# Side-chain edits in a minibinder against the copper chaperone PCu(A)C

The target, PCu(A)C from Alphaproteobacteria: MRRPLFLSALLAAAAPLLAAPPPPVSPGWDRTKPHASAAWVRLNPVPGRPSAGYLTLTGGGQPDRLTGATAPGVRIELHSMSMAGGVMKMEKLDALPLPAGATAAFAPGGKHLMIFGLTAGAKSLPITLVFASGAKVTVPAEVRAAGGDQASHH

The starting 69-residue minibinder: MLEKLKKLFEEAFEGVGIYDDEKVEEVRKEFKIIVKEFEKNPEKYSGEEFLLTITQVFILLYSYEKKKQ

The site centred on target strands rich in methionine (Met81, Met83, Met88, Met90 and Met114), bordered by loops carrying Pro45, Val46, Arg49, Gly86 and Pro108. The binder laid helix 3 across the strands, with helix 2 against Met83 and Met88 and helix 1 against Pro45 and Val46.

Nothing here was measured; every structure and outcome is a computed prediction. Each step made one binder edit to the baseline, the best design up to that point.

## 1. p.Lys67Asp

The predicted effect of p.Lys67Asp was to weaken binding. Lys67, on helix 3, had sat near the like-charged target Arg49, so an acid looked complementary. Yet the variant could not be placed reliably, leaving no contacts to explain the result, and the edit was dropped.

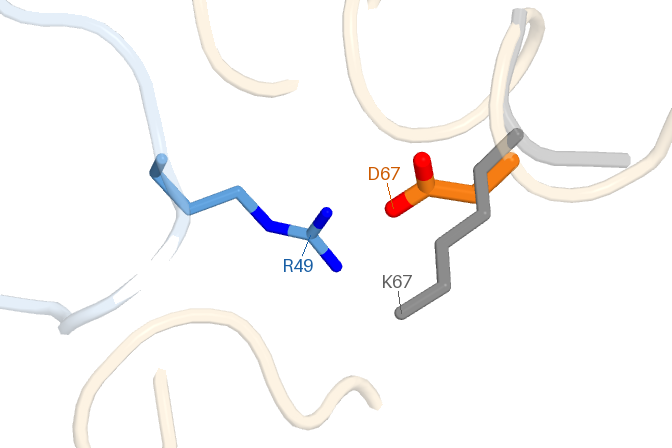
The p.Lys67Asp variant laid onto the earlier pose near target Arg49, with the old side chain gray, the new one orange and target residues blue. Only one of the repeated predictions is pictured each time, with dashes for its possible hydrogen bonds; a bond that most other predictions lack is treated as absent in the text.

## 2. p.Phe13Ile

The p.Phe13Ile variant was computed to bind worse. Phe13, on helix 1, had rested on target Pro45 and Val46, whereas isoleucine gave no dependable pose. Its branched shape may have fitted this loop poorly, and Phe13 stayed.

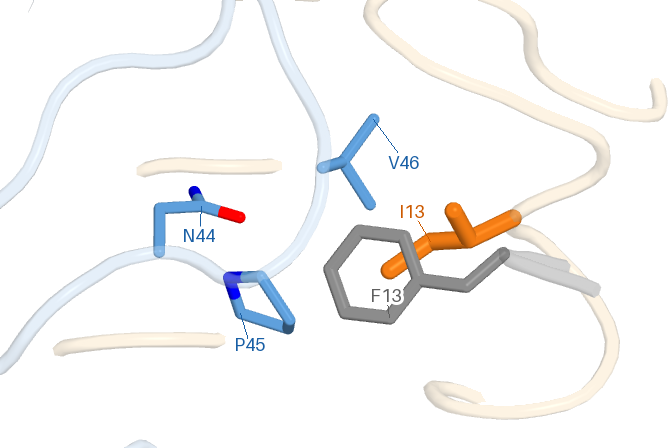
The p.Phe13Ile variant overlaid on the earlier pose, with target Asn44, Pro45 and Val46.

## 3. p.Tyr62Trp

Judged against the baseline, the modelled hold of p.Tyr62Trp was firmer. On helix 3, tryptophan kept the tyrosine's contacts with target His79, Met90 and Met114 and also reached Phe116, so the larger ring probably covered this mostly nonpolar patch more fully. Elsewhere, binder Tyr19 met target Val46, and the backbone of binder Ser63 hydrogen-bonded to target Arg49. This became the baseline.

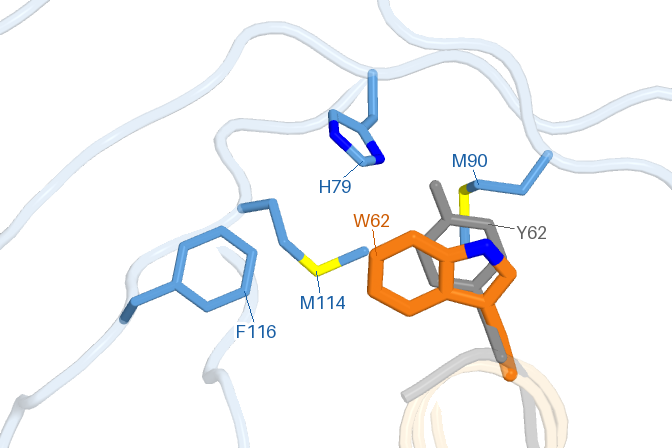
The p.Tyr62Trp edit among target His79, Met90, Met114 and Phe116.

## 4. p.Trp62Phe

With p.Trp62Phe, the predicted association deteriorated. Phenylalanine touched only target Met90, and binder Ser63 lost its backbone bond to target Arg49. Since tyrosine had also ranked below tryptophan, reach appeared to matter beyond aromatic character. Trp62 was kept.

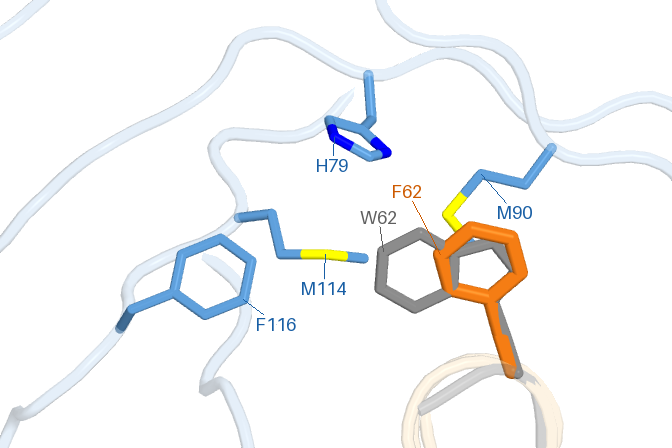
The p.Trp62Phe edit with target His79, Met90, Met114 and Phe116.

## 5. p.Lys67Asp

Made again, now alongside Trp62, p.Lys67Asp was predicted to strengthen binding. Lysine had lain against target Arg49 despite their shared charge; aspartate preserved that contact and formed a salt bridge. The contrast with step 1 suggested that the charge pair paid off only once Trp62 had settled this end of helix 3. Asp67 was carried forward.

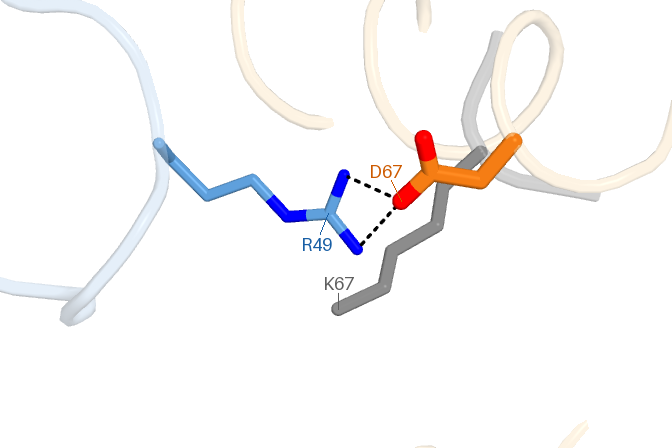
The p.Lys67Asp edit beside target Arg49.

## 6. p.Ile59Leu

For p.Ile59Leu, computed binding was far worse. Ile59 had sat in the middle of helix 3 against target His112 and Met114, and its replacement left the binder's placement uncertain. Leucine is the same size but branches farther from the backbone, which pointed to a requirement for shape. The baseline stood.

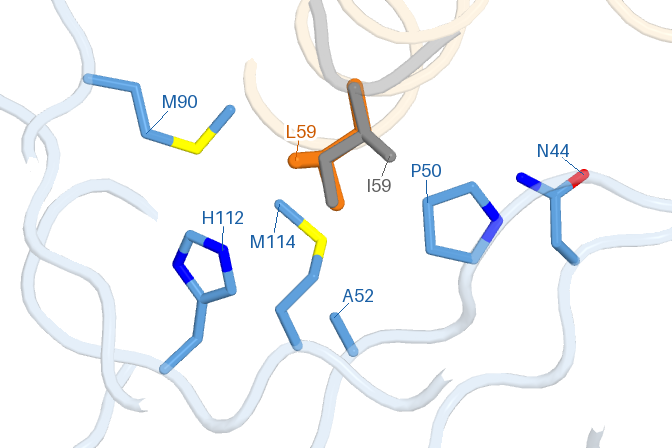
The p.Ile59Leu edit with target residues including Met90, His112 and Met114.

## 7. p.Phe58Ala

Against the baseline, the predicted hold of p.Phe58Ala was neither firmer nor looser. Phe58, on helix 3, had spanned target Met81, Met88, Lys89 and Met90, while alanine retained only Met81 and Met88. A new hydrogen bond from binder Ser63 to target Arg49 may have offset the loss. The edit was not adopted.

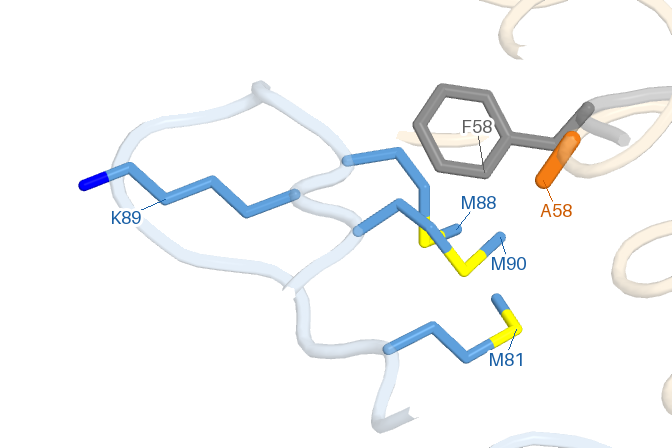
The p.Phe58Ala edit facing target Met81, Met88, Lys89 and Met90.

## 8. p.Ile59Tyr

With p.Ile59Tyr, the modelled association deteriorated sharply. Isoleucine's fit against target His112 and Met114 gave way to a complex with no trustworthy arrangement. Tyrosine is longer and more polar, but taken with leucine, the result suggested a space suited specifically to isoleucine, which remained.

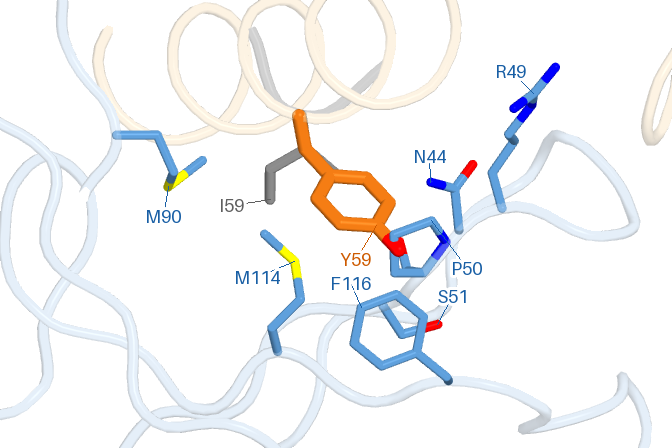
The p.Ile59Tyr variant laid onto the earlier pose, with target residues including Pro50, Met90, Met114 and Phe116.

## 9. p.Ser63Ala

What p.Ser63Ala did to predicted binding was weaken it greatly. Ser63, on helix 3, had touched target Pro50 and bonded through its backbone to target Arg49; the variant had no reliable pose. Alanine could make the same backbone bond, so these contacts did not explain the apparent need for the hydroxyl. Serine was retained.

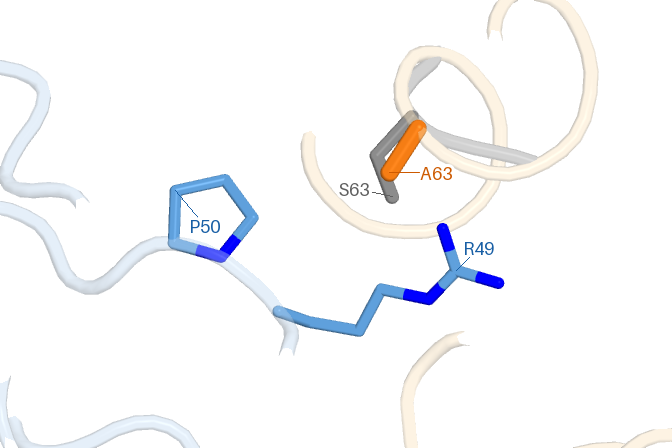
The p.Ser63Ala variant overlaid on the earlier pose near target Arg49 and Pro50.

## 10. p.Phe38Val

The p.Phe38Val variant was computed to bind far better. Both side chains met target Met83 from helix 2, and the differences lay elsewhere. Binder Phe13, Val16 and Val35 picked up target Pro45, Arg49 and Val87, respectively, while binder Tyr19 lost a hydrogen bond to Arg49. The smaller residue may have let helices 1 and 2 seat more closely. Val38 joined the baseline.

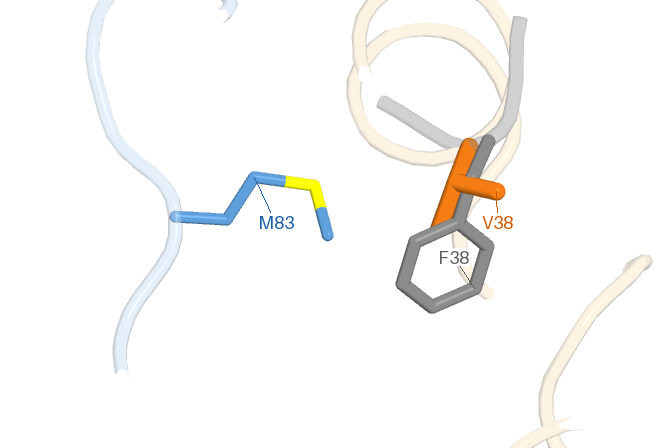
The p.Phe38Val edit beside target Met83.

## 11. p.Phe58Ala

Judged against this new baseline, the expected hold of p.Phe58Ala was looser. Alanine kept target Met81 but gave up Met88, Lys89 and Met90. Binder Phe9 and Phe13 also left target Pro45, and binder Ile54 left target Met88. New contacts from binder Gly15 and Val16 to the target's Pro47–Arg49 stretch apparently did not compensate. The ring seemed to matter more here than in step 7, and it stayed.

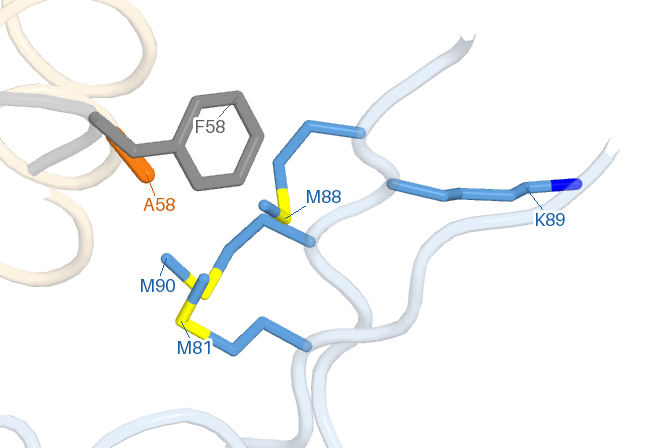
The p.Phe58Ala edit with target Met81, Met88, Lys89 and Met90.

## 12. p.Ile54Phe

With p.Ile54Phe, the computed association seemed to hold steady. This helix 3 position kept target Met88 and added Met81, while binder Ile59 regained target His112. The extra contact brought no evident advantage, so the baseline kept Ile54.

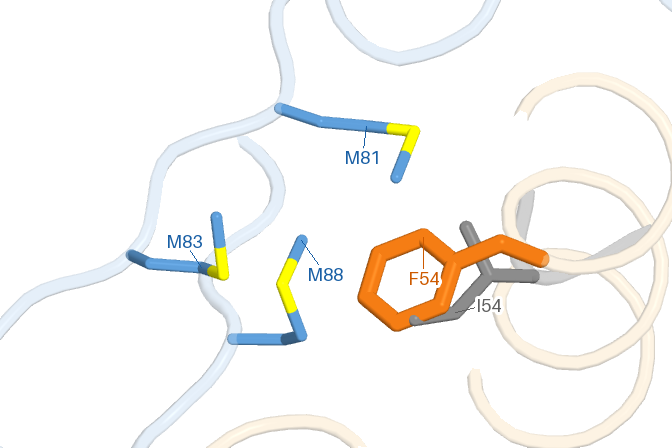
The p.Ile54Phe edit near target Met81, Met83 and Met88.

## 13. p.Phe9Ile

The modelled effect of p.Phe9Ile was to weaken binding. Phe9, on helix 1, had lain against target Pro45, which isoleucine only grazed, and binder Val16 lost target Arg49. Binder Glu49 gained a salt bridge to target Arg42, binder Ile59 a contact with target Pro50, and binder Ser63 a hydrogen bond to Arg49. Aromatic rings sit well on proline, and that loss probably outweighed the gains. The edit was set aside.

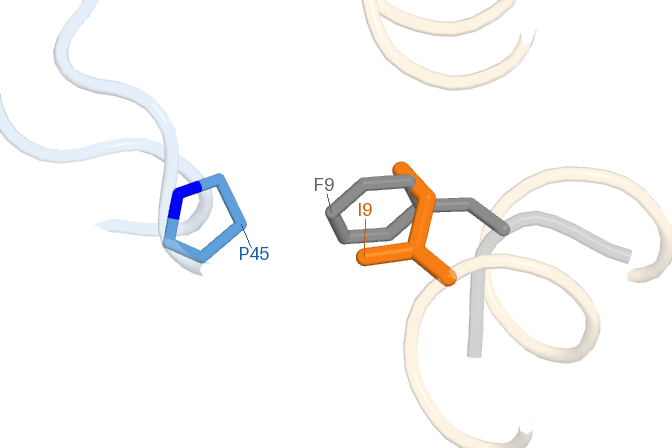
The p.Phe9Ile edit beside target Pro45.

## 14. p.Phe13Val

For p.Phe13Val, predicted binding was better. Valine kept the ring's contacts with target Pro45 and Val46, and binder Leu51 gained target Gly109. A compact residue may have eased the binder's seating. Isoleucine had fared worse in step 2, but on another baseline, so size and context could not be separated. Val13 was carried forward.

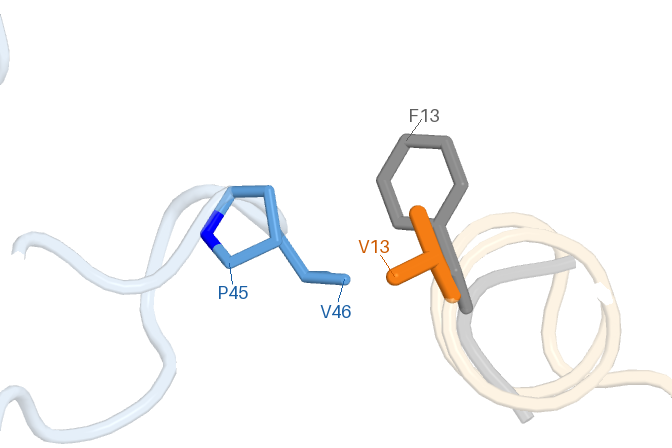
The p.Phe13Val edit against target Pro45 and Val46.

## 15. p.Glu39Trp

Relative to the baseline, the computed hold of p.Glu39Trp was far looser. Glu39, on helix 2, had touched target Gly85 and hydrogen-bonded to the backbone of Gly85 and Gly86. Tryptophan yielded no convincing pose, plausibly because a bulky indole cannot stand in for a carboxylate at a glycine loop. Glu39 stayed.

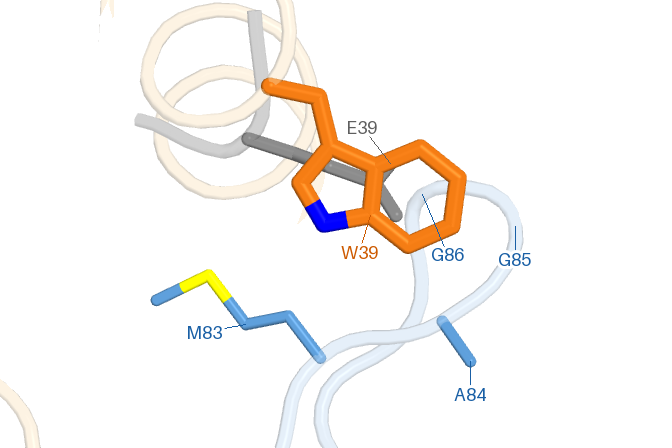
The p.Glu39Trp variant laid onto the earlier pose, with target Met83, Ala84, Gly85 and Gly86.

## 16. p.Phe9Val

With p.Phe9Val, the predicted association deteriorated greatly. Valine lost target Pro45 and merely brushed Val46. Binder Val13, Val16 and Lys36 came away from target Pro45, Arg49 and Gly86, respectively, although Val16 found target Pro47 and binder Tyr19 touched and hydrogen-bonded to Arg49. As with isoleucine, a shorter side chain seemed unable to anchor helix 1 on the proline, and the edit was dropped.

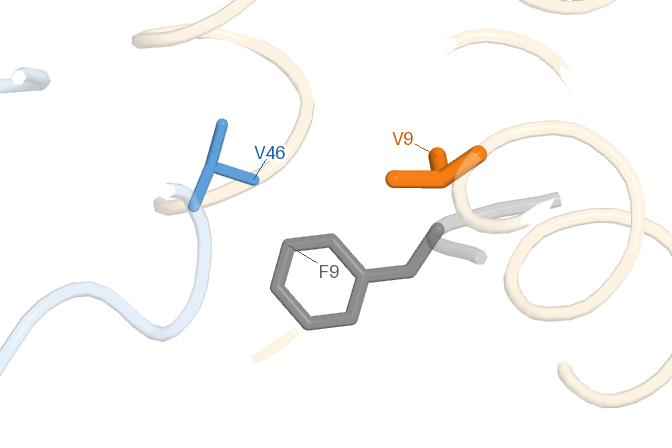
The p.Phe9Val edit near target Val46, with the old binder laid onto the new pose.

## The final design and what the target favors

The best design came from step 14 and combined p.Phe13Val, p.Phe38Val, p.Tyr62Trp and p.Lys67Asp. It was predicted to bind far better than the start, with a confidently modelled interface.

Its sequence: MLEKLKKLFEEAVEGVGIYDDEKVEEVRKEFKIIVKEVEKNPEKYSGEEFLLTITQVFILLWSYEKDKQ

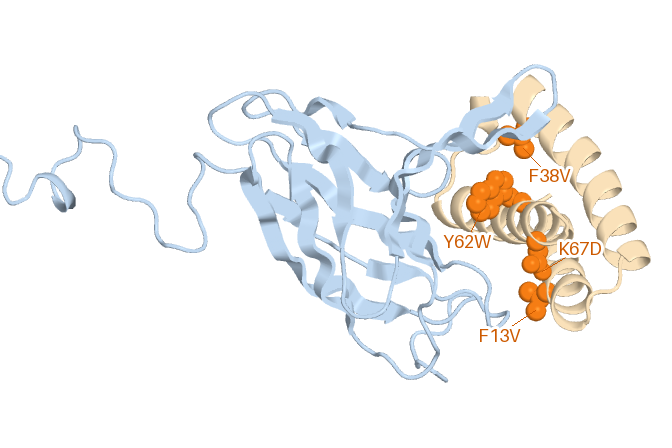
The whole final complex, with the target pale blue, the binder pale orange and side chains that differ from the start as orange spheres.

On binder helix 3, the predictions favored well-fitted hydrophobic residues over the target's methionines: tryptophan at 62 reaching target Phe116, isoleucine at 59 on target Met114 and, once Val38 was present, phenylalanine at 58. Position 54 accepted isoleucine or phenylalanine. Near target Arg49, they favored serine at 63 and, with Trp62 in place, aspartate at 67.

On the flanking helices, they favored phenylalanine at 9 against target Pro45, glutamate at 39 against the target's glycine loop, and compact valines at 38 and 13, the latter tried only with Val38 present. They argued against smaller rings at 62, leucine or tyrosine at 59, alanine at 63, tryptophan at 39 and shorter aliphatic residues at 9.